The starting design is a 115-residue nanobody that sits against helices and neighbouring loops of its target, a response regulator from Oceanospirillales.

The target sequence, possibly one domain of the protein, is: MSTKAESCVFLLENDKDIMDSVNQLCEEQGEVDLHCFSSWEELQTSLTNRSPRCLILSQENSSQSMVKRITDITRTYATIPVIVLGLQQDLMGAVASIQAGAIDYIEKPSFAGRLAQHIAALAS

The starting nanobody is: QVQLQESGGGLVQPGGSLRLSCAASGSTSSILLVGWYRQPPGKQREWVATIYKSGRLYYADSVKGRFAISRDNAKNTVYLQMNDLKPEDTAVYYCNALSRGGLSWGQGTQVTVSS

Here is the predicted structure of the unmutated complex.
């Protein structure tokens, strides 16, 4: 268990199929530990104790709550890159997420290829 | 590792149907999901449908109600039933799978919808 900003990734998601898929991508890199959170509050609490290499936020319903979450993270933890796993065909939500500071917006459920590239870059 | 081979493409008239197959070989017990994608002429590859190991199904809005993804675990094959085909469905169709060892892609199969 690392106590520093080292080889861990935080995922906000409660869908087991998606969590398993992201975990498989992290395991392919060997040095990347995935920490899954089903609630925003639990994730925020963990950020006070740990600095992940990357934060993956899965969009559930409205893009407005996602933009607020991205904004809060980028203001408080400016060095943590944020990736959104977003809704299909939500162009306005995708643009808004990038404008709020996310480094990428990747549509679910087709995210595996592009997310793998980001995770591989973390393990370098 | 998992190897994938698509089949079932061809030329069909508007309103017609085709069934594509994605046959998997290798370490198939570790497959977590299979997805179908298509690349229309001159455009980027776009997602069509996904089936998870759990059996849950997802479709792009442009194909909902016309396409159906299904799976035969005994044959390690995933199907894409395409009904009410339209000229805009013309594309090379690819399948992929996420498994222990990463993401694998098939070679693609051409679907042409034309009068």
């Amino acid at each position: 268990m690392s106590t520093k900003a080292e080889s861990c990734v935080f995922l906000l998601e409660n869908d087991k199929d998606i969590m398993d898929s992201v975990n498989q991508l992290c395991e392919e890199q060997g040095e990347v530990d995935l920490h899954c959170f089903s609630s925003w509050e639990e994730l925020q609490t963990s950020l006070t104790n740990r600095s992940p290499r990357c934060l993956i936020l899965s969009q559930e319903n409205s893009s407005q709550s996602m933009v607020k979450r991205i904004t809060d993270i980028t203001r408080t933890y400016a060095t943590i890159p944020v990736i959104v796993l977003g809704l299909q065909q939500d162009l306005m939500g995708a643009v808004a997420s990038i404008q709020a500071g996310a480094i990428d917006y990747i549509e679910k459920p087709s995210f595996a290829g592009r997310l793998a590239q980001h995770i591989a870059a973390l393990a370098s | 590792q998992v190897q994938l081979q698509e089949s079932g493409g061809g030329l069909v008239q508007p309103g017609g149907s085709l069934r594509l197959s994605c046959a998997a070989s290798g370490s198939t017990s570790s497959i977590l999901l299979v997805g179908w994608y298509r690349q229309p002429p001159g455009k980027q590859r776009e997602w069509v449908a996904t089936i998870y190991k759990s059996g849950r199904l997802y479709y792009a809005d442009s194909v909902k109600g016309r396409f159906a993804i299904s799976r035969d675990n005994a044959k390690n094959t995933v199907y894409l039933q395409m009904n009410d085909l339209k000229p805009e469905d013309t594309a090379v169709y690819y399948c992929n799978a996420l498994s222990r060892g990463g993401l694998s892609w098939g070679q693609g199969t051409q679907v042409t919808v034309s009068s």

Residues are numbered sequentially along each chain, not by an antibody scheme. All structures and outcomes here are computed, not measured in an assay.

The binder's CDR2 meets an acidic patch: R56 forms salt bridges with target D15 and D17, S54 hydrogen-bonds to D17, and Y52 rests against D17 and P109. Binder T50 and Y58 also lie against P109, while framework residues Y37, W47 and D61 between them cover target Q88, Q89, P109 and S110. In CDR1, L32 touches target Q24. In CDR3, L98 lies across target S21, Q24 and L25, L103 meets target A112, and the backbones of G101 and G102 hydrogen-bond to target E28. Each round edits the parent, meaning the best design so far.

Relative to the parent, is Y52E/L98F predicted to be a tighter or a looser binder? Much looser. The variant has no reliable placement on the target, so any explanation is an inference from the parent. E52 would put a negative charge beside target D17 and remove a ring from P109, while F98 may be too bulky for the leucine's place on the helix. Either edit could be responsible.

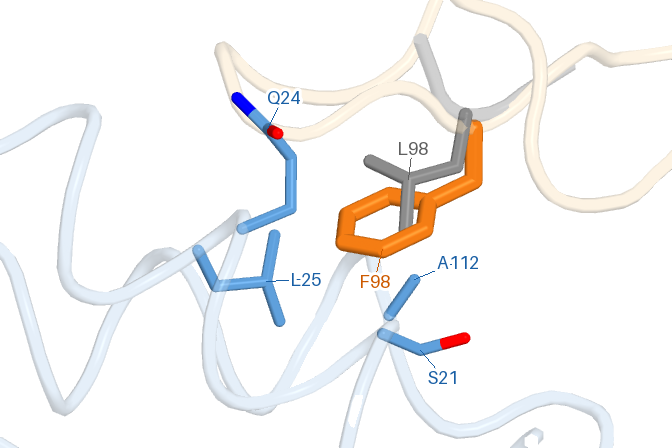
L98F is laid onto the parent's pose, with the old side chain gray, the new one orange and target S21, Q24, L25 and A112 blue. Dashes in these pictures mark polar contacts in a single prediction; some don't hold up in repeat predictions, and the text doesn't count them.

Is L103D expected to out-bind the parent? No, it falls far short. L103 in CDR3 makes a nonpolar contact with target A112, and with aspartate there the pose becomes uncertain. An alanine methyl group offers nothing to repay a carboxylate for lost water, which probably explains the drop.

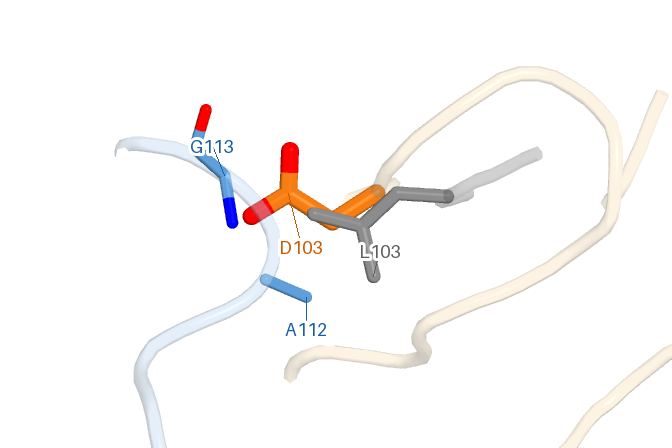
L103D is shown beside target A112 and G113.

Is G101R a predicted improvement over the parent? No, it is a large step backward. An arginine near target E28 might suggest a salt bridge, but no dependable complex emerges. G101 bonds to E28 through its backbone, and CDR3 may need glycine's flexibility or small size to make that approach.

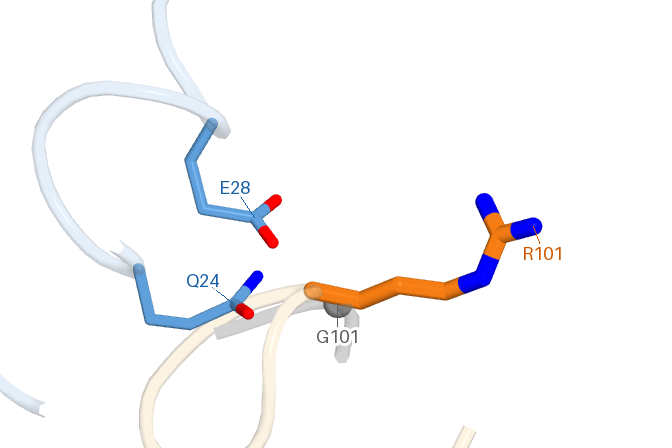
G101R is laid onto the parent's pose near target Q24 and E28.

Compare L33I with the parent: which is modelled to bind more tightly? The parent, by a wide margin. L33 in CDR1 only grazes target S21, yet its isomer leaves the binder without a settled position. So faint a contact does not explain the loss, though isoleucine's branch next to the backbone might disturb the loop.

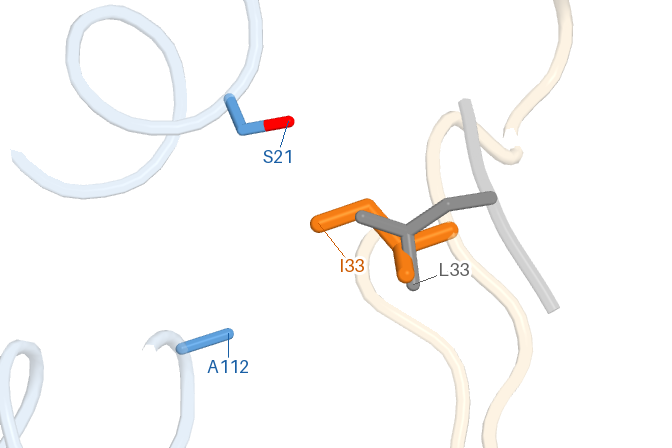
L33I is shown with target S21 and A112.

Does L32H make for a tighter or a looser predicted binder? A far looser one. The CDR1 leucine lies against target Q24, whereas the histidine variant cannot be placed with confidence. A more polar, flat ring may be a poor substitute for an aliphatic group along the glutamine side chain.

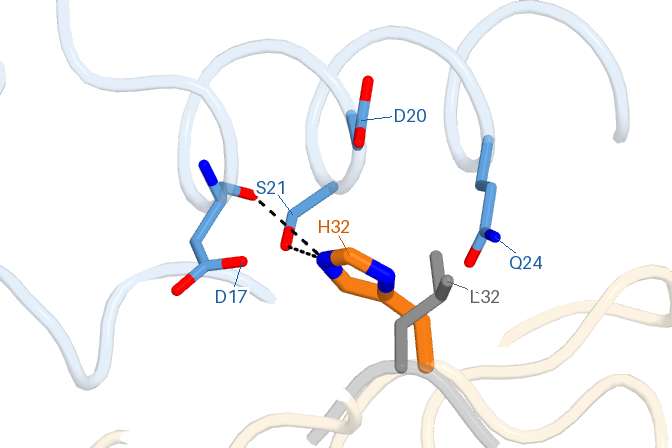
L32H is shown with target D17, D20, S21 and Q24.

Can L32W out-bind the parent in the prediction? No, it falls well short. Again the leucine's contact with target Q24 gives way to an uncertain pose. Since a large hydrophobic ring fails as the smaller polar one does, shape may matter more here than greasiness alone.

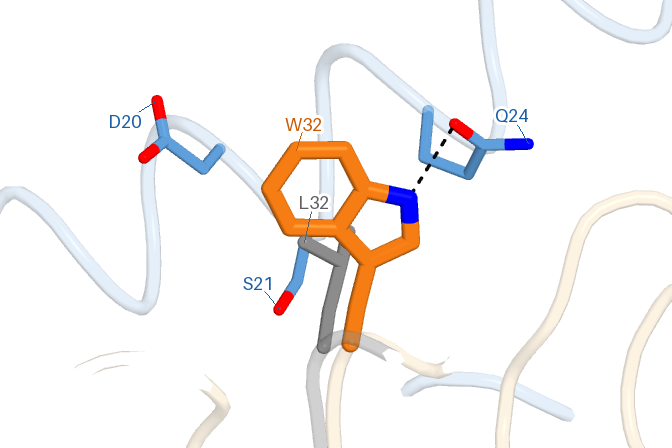
L32W is shown near target D20, S21 and Q24.

Is Y58A/G102D expected to improve on the parent's binding? No, it is a major setback, with no trustworthy pose. Y58A removes a CDR2 ring from target P109, and G102D adds an acid where the CDR3 backbone bonds to target E28. Lost packing and charge repulsion are both plausible, and this round cannot separate them.

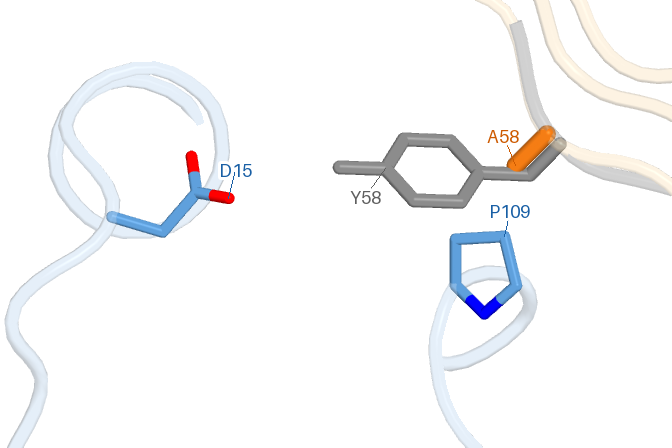
Y58A is shown with target D15 and P109.

Which is computed to bind more tightly, S54D/G101V or the parent? The parent, by far, and the variant's contacts are unresolved. S54D turns a hydrogen-bond partner of target D17 into a like charge. G101V puts a branched side chain where the backbone approaches target E28. Either change could be costly.

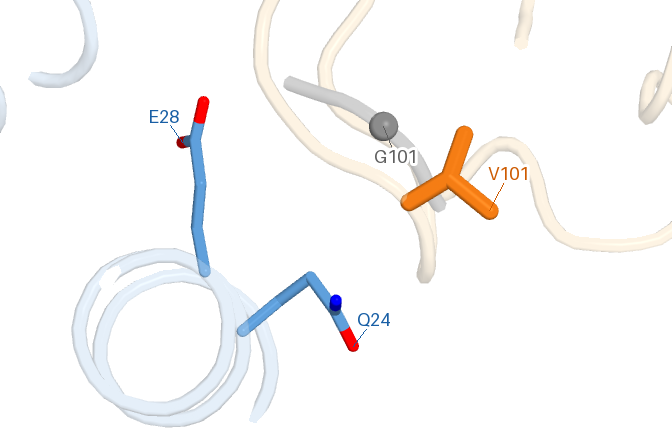
G101V is shown beside target Q24 and E28.

Relative to the parent, is Y52R/L103N modelled as tighter or looser? Much looser, with no clear docking position. Arginine could in principle pair with target D17, but it gives up the aromatic face against P109. Asparagine makes the contact with target A112 polar, recalling L103D, although neither edit is tested alone.

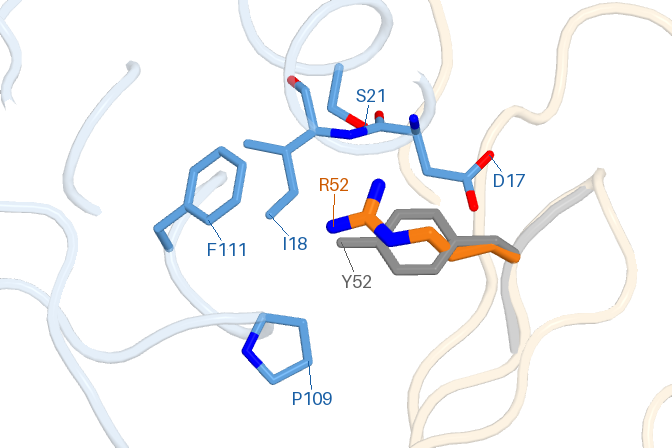
Y52R is laid onto the parent's pose among target D17, I18, S21, P109 and F111.

Is L33F predicted to out-bind the parent? Yes, by a large margin. Where leucine only brushes target S21, phenylalanine rests against both S21 and A112. The longer, flat side chain seems to fill a space between two parts of the target that neither leucine nor isoleucine can span. L33F is carried forward in the new parent.

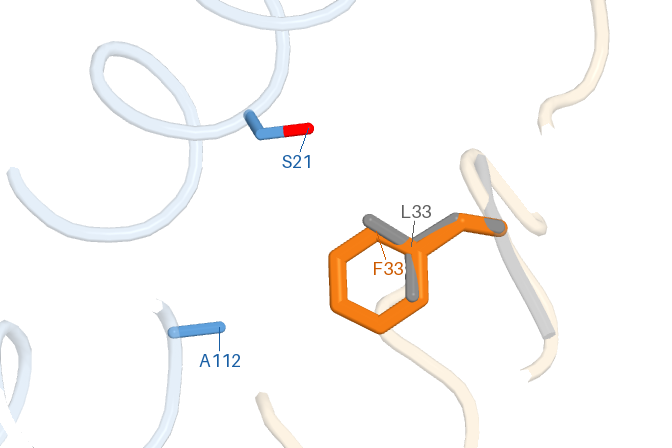
L33F is shown with target S21 and A112.

Is Y52W/Y58F an improvement in computed binding? Yes, an improvement. W52 keeps the contacts with target D17 and P109 and adds the nonpolar I18 and F111, while F58 stays on P109 without its hydroxyl. Binder L32 also gains target D20, and binder T50 resumes its starting contact with P109. Broader nonpolar packing is a likely cause, but the credit belongs to the pair, and both edits join L33F in the parent.

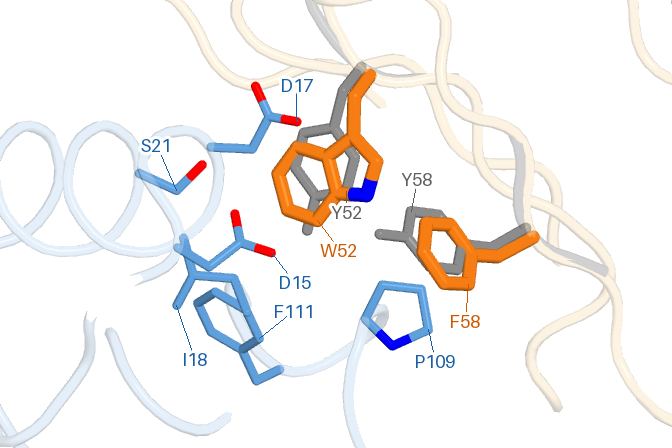
Y52W/Y58F is shown with target D15, D17, I18, S21, P109 and F111.

Compare W52F/R100K with the parent: which is predicted to bind more tightly? The variant. F52 holds target D17 and P109 but lets go of I18 and F111, so those extra contacts appear dispensable. In CDR3, K100 skims target Q24 and E28 just as arginine does, and binder F33 regains close contact with target S21. The smaller ring may let its neighbours settle better, though the contacts do not show which edit helps. The parent now carries L33F/Y52F/Y58F/R100K relative to the start.

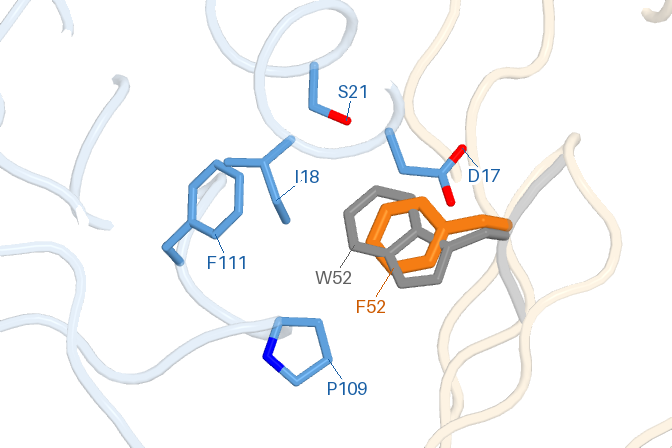
W52F is shown among target D17, I18, S21, P109 and F111.

Does F58L/L103D give a tighter or a looser modelled binder? A much looser one, whose placement is unreliable. F58L takes the ring away from target P109, and L103D again brings a charge to target A112. L103D alone is very damaging in the starting design and may suffice here, so this round says little about leucine at 58.

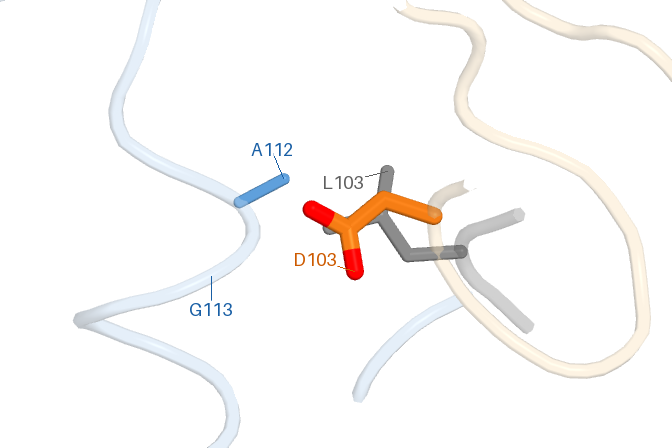
L103D is shown next to target A112 and G113.

Can G101F/G102E be expected to out-bind the parent? No, it falls far short and finds no convincing pose. In this parent G101 is only just in reach of target E28, while G102 retains its backbone hydrogen bond. Bulk at 101 may distort the loop, and glutamate at 102 may repel E28.

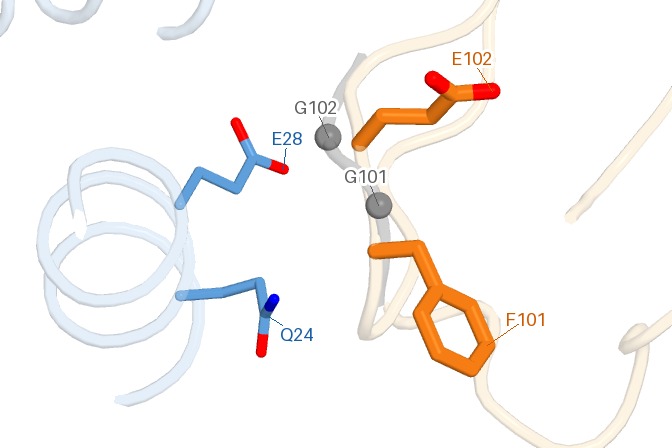
G101F/G102E is shown with target Q24 and E28.

Is G102S an improvement in predicted binding? No, it is a big step backward. S102 keeps the backbone hydrogen bond to target E28, and binder S99 even gains one to target Q24, so the contacts do not explain the result. Glycine adopts backbone angles that strain other residues, which could account for every tested replacement at 102 faring badly, charged or not.

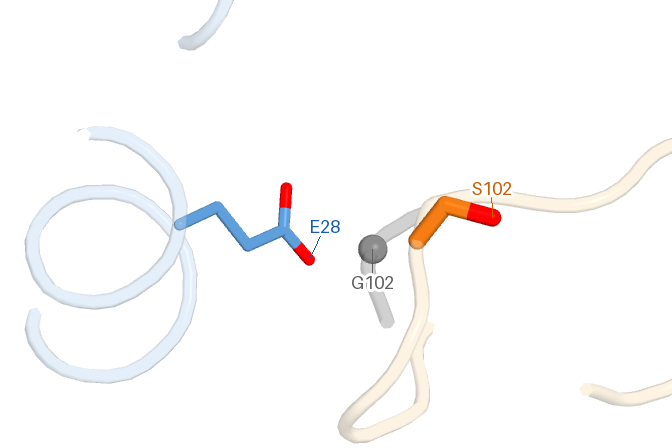
G102S is shown beside target E28.

Which is modelled to bind more tightly, R56S/K100R or the parent? Neither; they look equivalent, and the parent stays. S56 trades the salt bridges with target D15 and D17 for a hydrogen bond to D17, while binder F52 picks up target I18. R100, like lysine, hardly reaches target Q24 and E28. The salt bridges may be worth less than they appear, as is common when water competes for the charges, or the other changes may offset their loss.

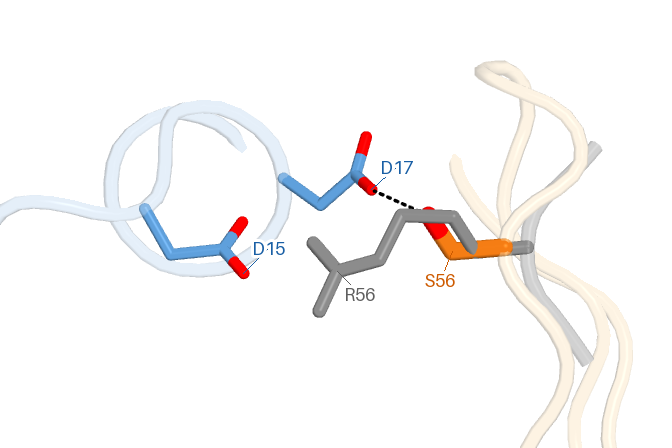
R56S is shown with target D15 and D17.

Relative to the parent, is K100N/L103V predicted to be tighter or looser? Far looser. N100 remains at the fringe of target Q24 and E28, and V103 still meets target A112, so the contacts reveal no clear cause. The shorter valine may fill its space less well, or losing a positive charge near E28 may matter.

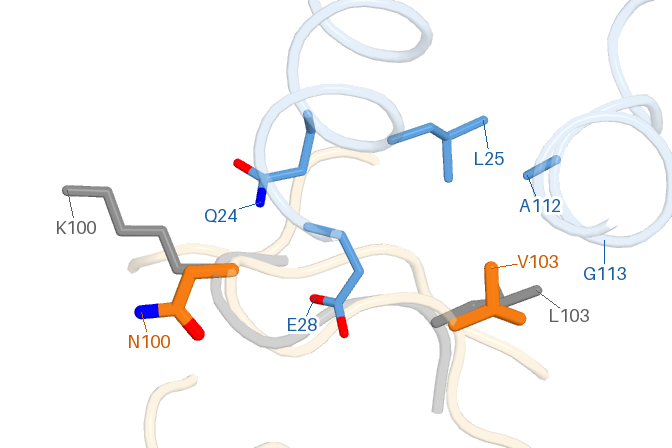
K100N/L103V is shown with target Q24, L25, E28, A112 and G113.

The best design overall is L33F/Y52F/Y58F/R100K, which has a confidently modelled interface and is predicted to bind far better than the start.

Its sequence is: QVQLQESGGGLVQPGGSLRLSCAASGSTSSILFVGWYRQPPGKQREWVATIFKSGRLFYADSVKGRFAISRDNAKNTVYLQMNDLKPEDTAVYYCNALSKGGLSWGQGTQVTVSS

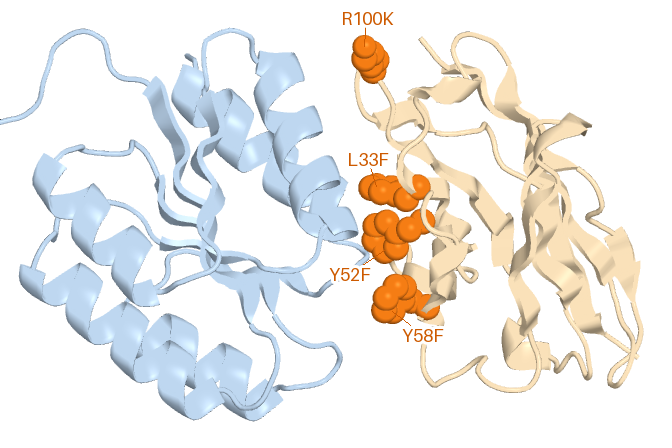
The whole complex is shown with the target pale blue, the binder pale orange and the side chains of L33F/Y52F/Y58F/R100K as orange spheres.

Against this target, the predictions favor well-fitted nonpolar side chains. The clearest gain comes from phenylalanine at binder 33, spanning target S21 and A112. Aromatic rings at binder 52 and 58 suit target P109, with phenylalanine at both in the best design, although neither position is edited alone. Leucine is favored at binder 32, against target D20 and Q24, and at 103, against target A112. Binder L98 on the helix and Y37, W47 and T50 around target P109 and S110 complete the packing, though their individual worth is untested.

For the polar contacts, the predictions favor glycine at binder 101 and 102, with the backbone of 102 bonding to target E28, and hydrogen-bond donors at 54 and 56 facing target D17. A salt bridge from 56 appears optional, and the better designs all keep lysine or arginine at 100. They disfavor any side chain on the two glycines, rings at 32, isoleucine at 33 and aspartate at 103. On the weaker evidence of paired edits, they also argue against other short side chains at 103 and new acids facing target D17 or E28.